The target was a DUF4363 domain-containing protein from Eubacteriales, possibly a single domain of it. Its site was largely helical, combining a leucine-rich N-terminal helix with a histidine-containing turn and the C-terminal end.

Target sequence: MKRLWIAALLLAALFGATLCNNLYLRGFTGALNALLEQAEARAETGDWEEARVLTEQALTQWQSRDSYLHILLRHSDTDQIYTGFQEVLEFLTCQEAGEYSAANARLMTQISLLYEAEQFTLKNVL

Starting 65-residue, two-helix minibinder: DKIEIIKILIKALKNKIRYIEIKIRTIEDNKPSNGYAYKLAKKILKLLKETLKDLKEELEEVEKD

Here is the predicted structure of the unmutated complex.
Amino acid sequence: MKRLWIAALLLAALFGATLCNNLYLRGFTGALNALLEQAEARAETGDWEEARVLTEQALTQWQSRDSYLHILLRHSDTDQIYTGFQEVLEFLTCQEAGEYSAANARLMTQISLLYEAEQFTLKNVL
Amino acid sequence: DKIEIIKILIKALKNKIRYIEIKIRTIEDNKPSNGYAYKLAKKILKLLKETLKDLKEELEEVEKD
């Protein structure tokens, strides 16, 4: 009876922690993509400087969570996102509207896939 | 039924152990093994494996009755 109760409490605690992490990751990736969407809207009105500022803000927020991200994600996944940010910033510098729009969409998709990959892992072990 | 509950908990523990093992491997691939998160994950894994062993013993006792 006590062993059963201890196991149930341990599982409930770990499930709760996993759920909290999932909600945090959803909010974090959503916030990054919101900044990138705002950056694209600014670029569409010709405000390339503000688009760069917003994209740099998203990169800064990404980098500020470095320790957390290396617990969740493999190094290759984080490298891909970093490379995506650099590509977007390059096209903003060159003011290449078509390439910027494509690169920004790819970056936002890669960010969303990080959250979806963690959900997939959770489903497979629950 | 007590036997069914124990079997459900054993399966859930096995699944959680696999998840923690995946996260430990991710940490090992990214950083040296001396980090706080790594040490915590190792402690959690040990606790989960001990709890699984205890539940398997309890299931064995109940099935013999």
């Amino acid at each position: 009876m006590k062993r059963l109760w201890i196991a149930a409490l341990l599982l409930a605690a770990l499930f709760g922690a996993t759920l909290c992490n999932n909600l945090y990751l959803r909010g974090f990736t959503g916030a990054l993509n919101a900044l990138l969407e705002q950056a694209e809207a600014r670029a569409e009105t010709g405000d390339w400087e503000e688009a760069r500022v917003l994209t740099e803000q998203a990169l800064t927020q990404w980098q500020s969570r470095d320790s957390y991200l290396h617990i969740l994600l493999r190094h290759s996944d984080t490298d891909q996102i970093y490379t995506g940010f650099q590509e977007v910033l390059e096209f903003l510098t060159c003011q290449e509207a078509g390439e910027y729009s494509a690169a920004n969409a790819r970056l936002m998709t890669q960010i969303s896939l990080l959250y979806e990959a963690e959900q997939f892992t959770l489903k497979n072990v629950l | 039924d007590k036997i069914e509950i124990i079997k459900i908990l054993i399966k859930a523990l096995k699944n959680k152990i696999r998840y923690i093992e995946i996260k430990i491997r991710t940490i090992e691939d990214n950083k040296p093994s001396n980090g706080y998160a790594y040490k915590l994950a190792k402690k959690i894994l040990k606790l989960l494996k001990e709890t699984l062993k205890d539940l398997k013993e309890e299931l064995e006792e109940v099935e013999k009755d």

All structures were computed, and every binding outcome is a prediction from a modelled interface, not a measurement. Each mutant was made from, and compared with, the best binder so far, called the reference.

## Mutant 1

R18S changed an arginine with no steady contact, while I44L and D54E changed second-helix residues lying against target Leu14 and Arg3, respectively. Predicted affinity held level, and the reference stayed. Leu44 and Glu54 kept those partners, as suited conservative exchanges, and Ser18 grazed target Val125.

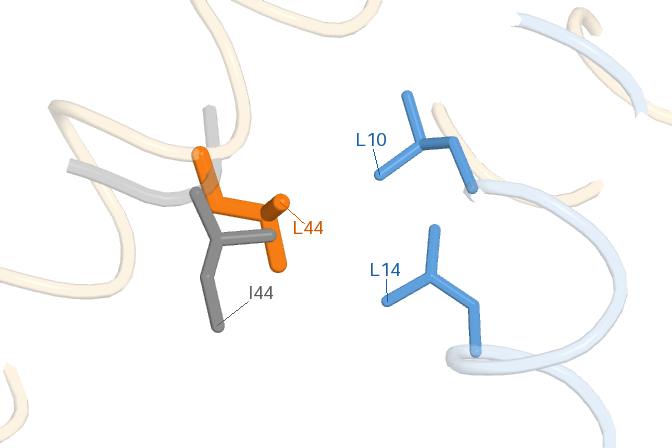
I44L beside target Leu10 and Leu14, with the old side chain gray, the new one orange and target residues blue. The close-ups each come from a single predicted structure, whose polar contacts are dashed; the description keeps to bonds found in a majority of the models.

## Mutant 2

A12G, K23I, K43I and D54N came together. Ala12 had touched target Leu11, Asp54 target Arg3, and Lys43 nothing consistently; Lys23 had bonded to target Glu118 and the Leu72 backbone. The set was predicted to impair binding and was dropped. No reliable complex emerged, perhaps because isoleucine could not replace the lysine's salt bridge.

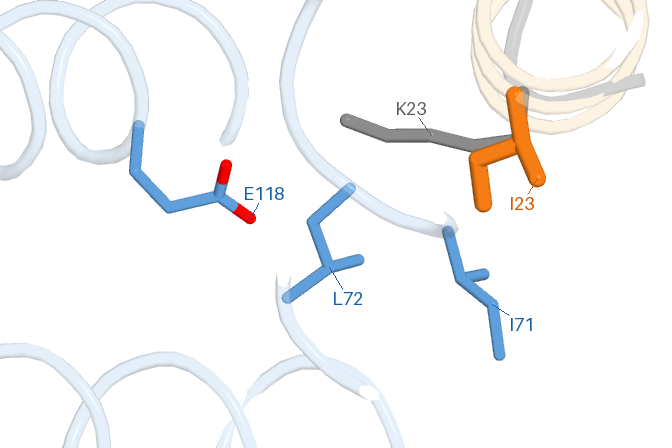
K23I with target Ile71, Leu72 and Glu118.

## Mutant 3

K16M altered a first-helix lysine that lay against target Leu14 and hydrogen-bonded to Thr18. Predicted affinity rose, and this became the reference. Met16 kept Leu14 without the hydrogen bond, while binder Tyr19 gained packing against target Thr18 and Leu122. Binder Lys23 lost its backbone bond. An uncharged, flexible chain probably suited this greasy surface better.

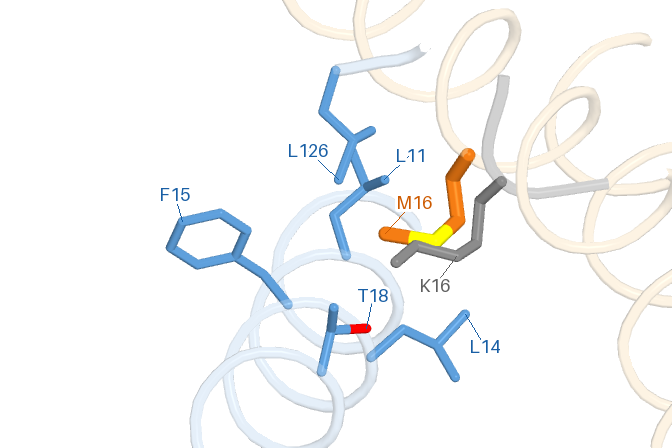
K16M with target Leu11, Leu14, Phe15, Thr18 and Leu126.

## Mutant 4

A37V, I44V, L48M and E61R changed second-helix residues touching, respectively, target Ile71, Leu14, both Leu10 and Leu14, and, faintly, Arg3. This poorer predicted binder was discarded. Its placement was uncertain, but altered packing around target Leu14 or repulsion from Arg3 may have contributed.

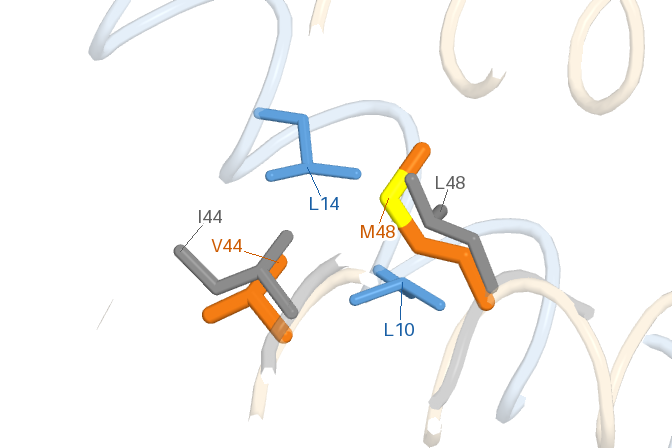
L48M and I44V with target Leu10 and Leu14.

## Mutant 5

K23D reversed the charge paired with target Glu118. L47M and E57F replaced residues resting on target Leu10 and brushing Arg3, respectively. Predicted affinity fell sharply, so none was kept. Without a dependable model the cause stayed open, although an aspartate facing a glutamate was a plausible one.

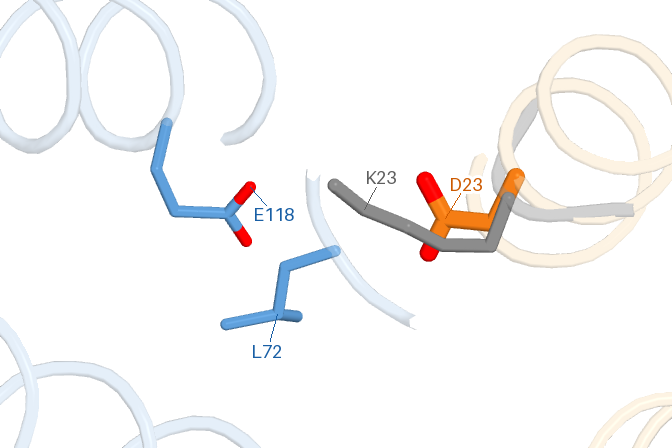
K23D, laid onto the earlier design's pose, with target Leu72 and Glu118.

## Mutant 6

I6V, L55G and E58L lay near the target's N-terminus. Ile6 had contacted target Leu4, Leu55 target Arg3 and Ala7, and Glu58 target Arg3 and the Met1 backbone. The mutant underperformed badly in silico and was dropped. It found no convincing pose; lost packing, a helix loosened by glycine or the missing acid could each have mattered.

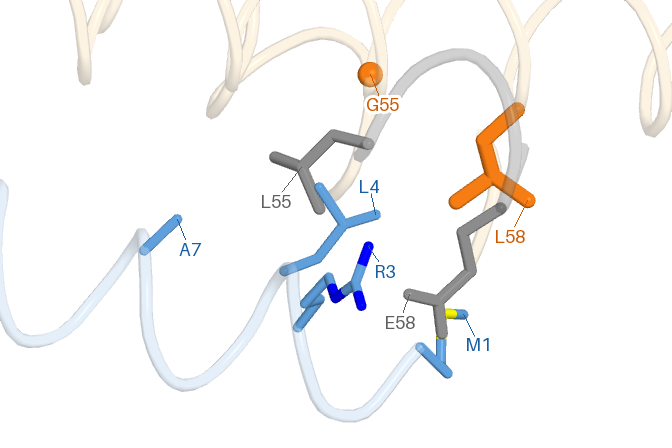
E58L and L55G with target Met1, Arg3, Leu4 and Ala7.

## Mutant 7

K23Y, A37H, L48I and E57P replaced, in order, the partners of target Glu118, Ile71, Leu10 with Leu14, and, marginally, Arg3. They were predicted to impair binding severely, leaving the reference unchanged. The complex could not be modelled reliably. The salt-bridging lysine was again absent, and proline probably disturbed the second helix.

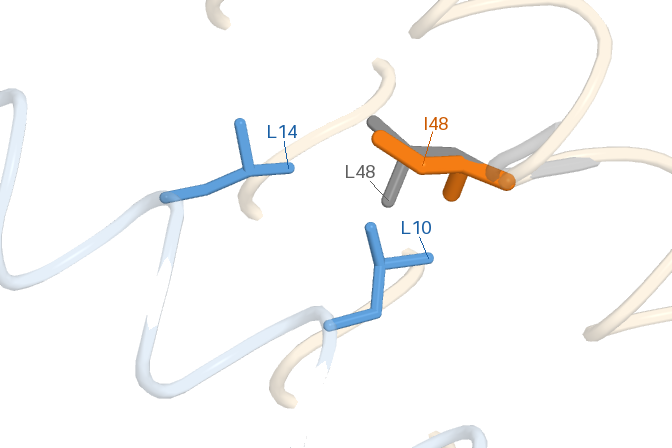
L48I, laid onto the earlier design's pose, with target Leu10 and Leu14.

## Mutant 8

I22Q and T51I changed residues against target Thr121 and Ala7, respectively. N30Q lengthened an asparagine that hydrogen-bonded to the target backbone at His70, Leu73 and His75. The result, a far poorer predicted binder, was set aside. No trustworthy pose remained; glutamine may have overreached the backbone groups, though its effect was not isolated.

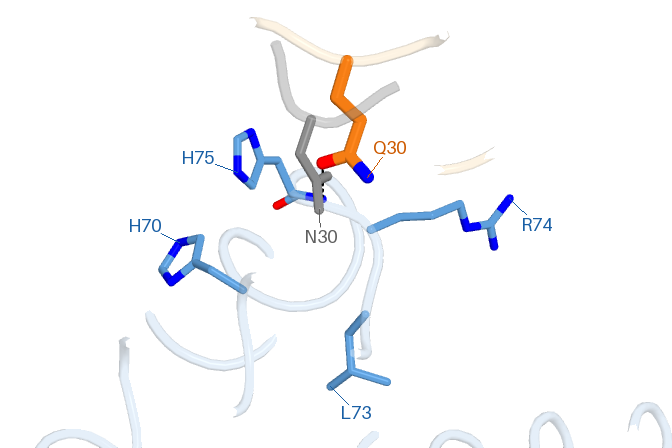
N30Q with target His70, Leu73, Arg74 and His75.

## Mutant 9

I6M, A12V and T51F altered residues on target Leu4, Leu11 and Ala7, respectively, and E58Y replaced the acid beside target Met1 and Arg3. Predicted affinity fell steeply, and the reference stood. The binding arrangement was unresolved, but larger side chains may have crowded the target's N-terminal helix.

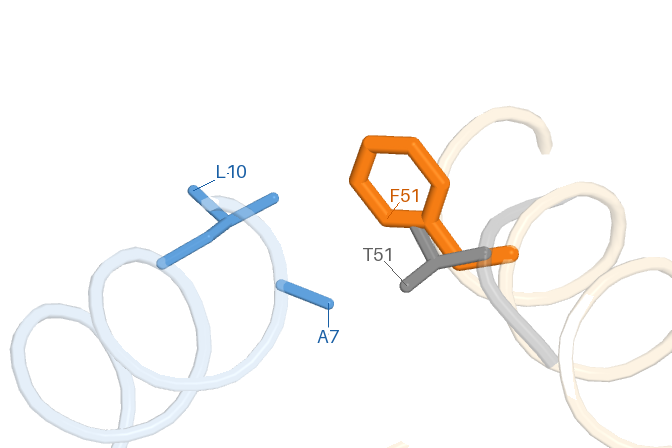
T51F with target Ala7 and Leu10.

## Mutant 10

L13Y, N15A and E58D changed the residues contacting target Leu11, Val125, and Met1 with Arg3, respectively. The mutant outperformed the reference in silico and replaced it. Tyr13 spread across target Ala7, Leu10 and Leu11, hydrogen-bonding to the Ala7 backbone, while Ala15 only skimmed the target's C-terminus. Binder Asp58 and Asp54 both formed salt bridges with target Arg3. Ring packing and charge pairing probably outweighed some lost second-helix contacts.

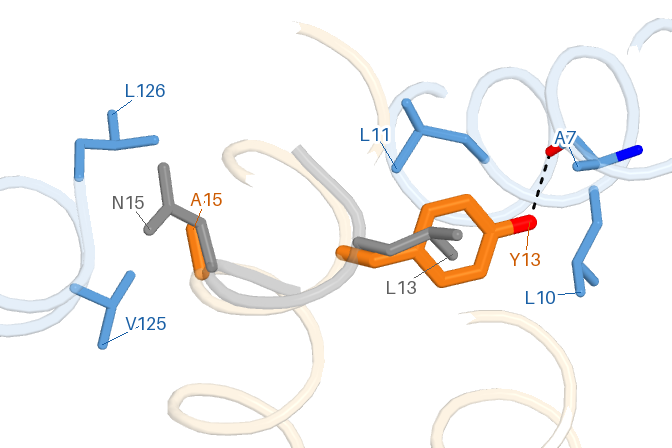
L13Y and N15A with target Ala7, Leu10, Leu11, Val125 and Leu126.

## Mutant 11

L9M, A12M and L48W replaced residues lying on target Leu4 with Ala8, on Leu11, and on Leu14, respectively. This much poorer predicted binder was not retained. Met9 additionally reached target Ala7, Met12 reached Phe15 and Trp48 stayed on Leu14. However, binder Tyr13 lost target Leu10 and binder Ile44 lost Leu14, suggesting that added bulk displaced existing packing.

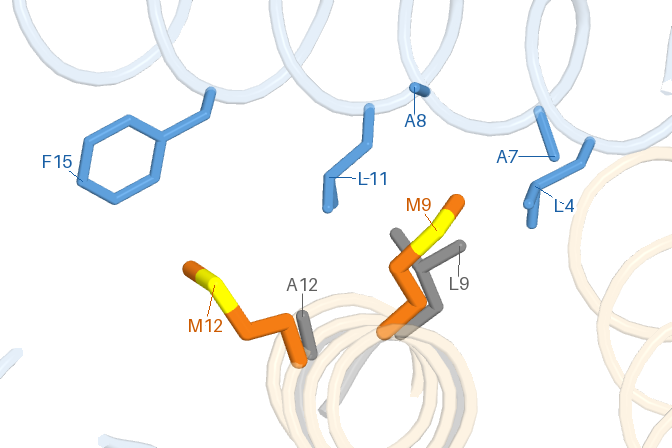
L9M and A12M with target Leu4, Ala7, Ala8, Leu11 and Phe15.

## Mutant 12

A12G removed the methyl group against target Leu11, and K56E reversed a charge without steady target contacts. The pair was predicted to improve binding and was carried forward. Gly12 scarcely met Leu11 and Glu56 gained no partner, so the contacts did not explain the gain. A12G had also appeared in mutant 2, showing how accompanying mutations can change a verdict.

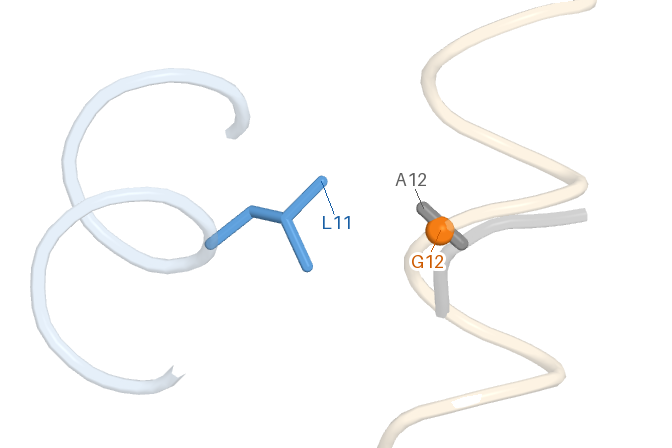
A12G with target Leu11.

## Mutant 13

I5F replaced a first-helix isoleucine resting on target Leu4. Predicted affinity was essentially unchanged, as was the reference. Phe5 leaned on target Trp5 instead, apparently trading one hydrophobic contact for a comparable one.

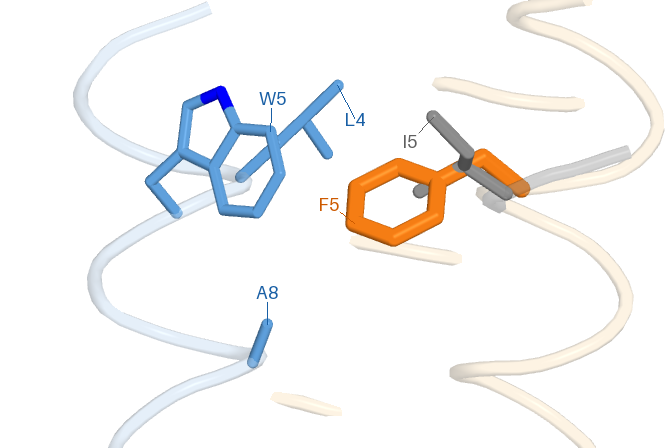
I5F with target Leu4, Trp5 and Ala8.

## Mutant 14

Y13W changed the tyrosine spanning target Ala7, Leu10 and Leu11. Y19L changed the one covering target Thr18, Thr121 and Val125 and hydrogen-bonding to Glu118. Predicted affinity fell heavily, and both were dropped. Trp13 kept its packing but lost the backbone bond, while Leu19 retained only Thr18 and Val125. The second helix also lost contacts with target Leu10 and Leu14. Either tyrosine's combination of ring and hydroxyl may have been missed.

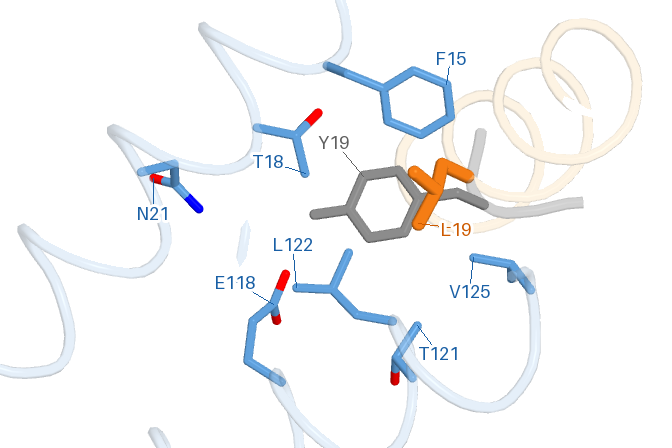
Y19L with target Phe15, Thr18, Asn21, Glu118, Thr121, Leu122 and Val125.

## Mutant 15

S33M and G35T changed loop residues without steady contacts, and L55V shortened a leucine that by then only brushed target Leu4 and Ala7. The mutant matched the reference in silico and was not adopted. Val55 settled on Leu4, perhaps offsetting the loss of binder Asp54's salt bridge; both loop residues stayed unengaged.

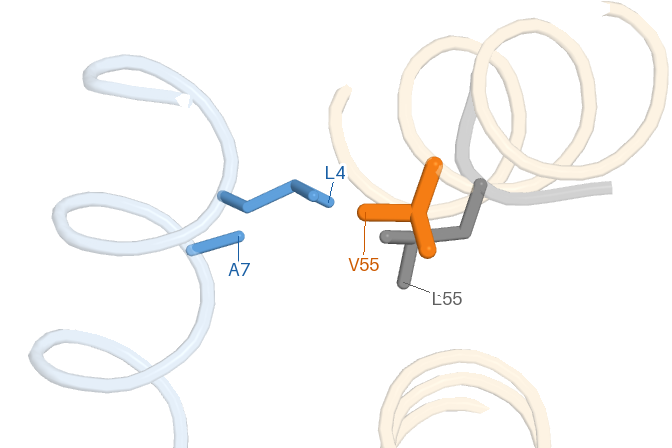
L55V with target Leu4 and Ala7.

## Mutant 16

Y19R replaced the tyrosine bonded to target Glu118, and I27F an isoleucine lightly touching target Ile71. The pair was predicted to impair binding greatly and was discarded. Arg19 touched only target Thr18, forming no salt bridge, and Phe27 found no steady partner. Binder Arg18 and Ile22 lost target Val125 and Thr121, respectively. As with Leu19, the missing ring may have loosened this whole patch.

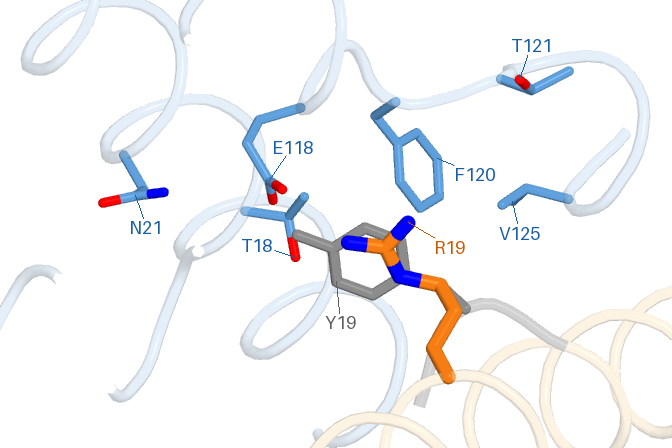
Y19R with target Thr18, Asn21, Glu118, Phe120, Thr121 and Val125.

## Mutant 17

K31G and G35T altered loop residues with no lasting contacts, and A37V enlarged the alanine on target Ile71. Predicted affinity hardly moved, so the reference remained. Val37 kept the same partner and neither loop residue gained one, consistent with the level outcome.

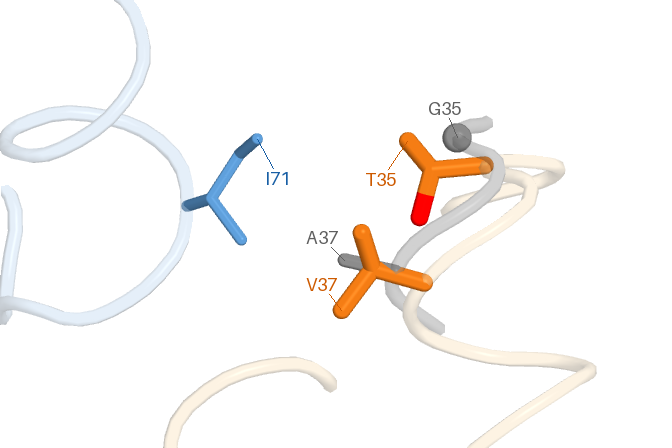
A37V and G35T with target Ile71.

## Mutant 18

K2L, I5F and A37V changed residues on target Met1, Leu4 and Ile71, respectively, and P32A replaced a loop proline without steady contacts. This better predicted binder became the reference. Leu2, Phe5 and Ala32 touched the target only lightly, and Val37 stayed on Ile71. Binder Ile27 gained target Leu72, and binder Asn30 bonded to the Ile71 backbone. Since I5F and A37V had appeared in neutral mutants, K2L, a loop freed of proline, or the combination may have been responsible.

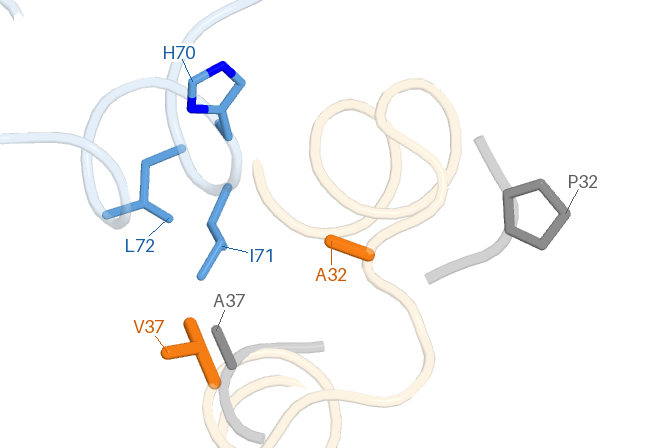
A37V and P32A with target His70, Ile71 and Leu72.

## The resulting design

Mutant 18 was the best overall, a far better predicted binder than the start, with a confidently modelled interface. It carried K2L, I5F, A12G, L13Y, N15A, K16M, P32A, A37V, K56E and E58D.

Final sequence: DLIEFIKILIKGYKAMIRYIEIKIRTIEDNKASNGYVYKLAKKILKLLKETLKDLEEDLEEVEKD

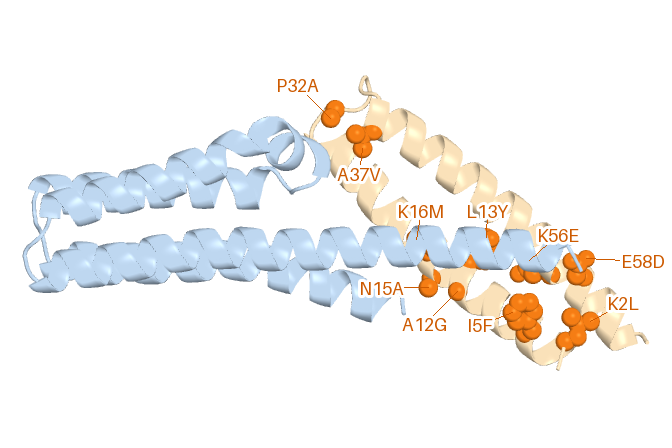
The final complex, with the target pale blue, the binder pale orange and side chains differing from the start as orange spheres.

Along the target's N-terminal helix, the predictions favored closely fitted hydrophobic packing from binder Ile6, Leu9, Met16, Ile44, Leu47 and Leu48, with little bulk at positions 12 and 51. Methionine over lysine at 16 was the only gain traced to a single mutation.

They also favored polar groups with well-placed partners: binder Tyr13 against the target's Ala7 backbone, Tyr19 and Lys23 at target Glu118, Asn30 at the target backbone from His70 to His75, and Asp54 and Asp58 at target Arg3. Binder loop positions 31, 33 and 35 appeared tolerant.

The predictions disfavored mutants that replaced Tyr19, Lys23 or Asn30, removed the acid at 58, added bulk at 12, 48 or 51, or put glycine or proline into the second helix. Those changes always came with others, so each warning remained an inference.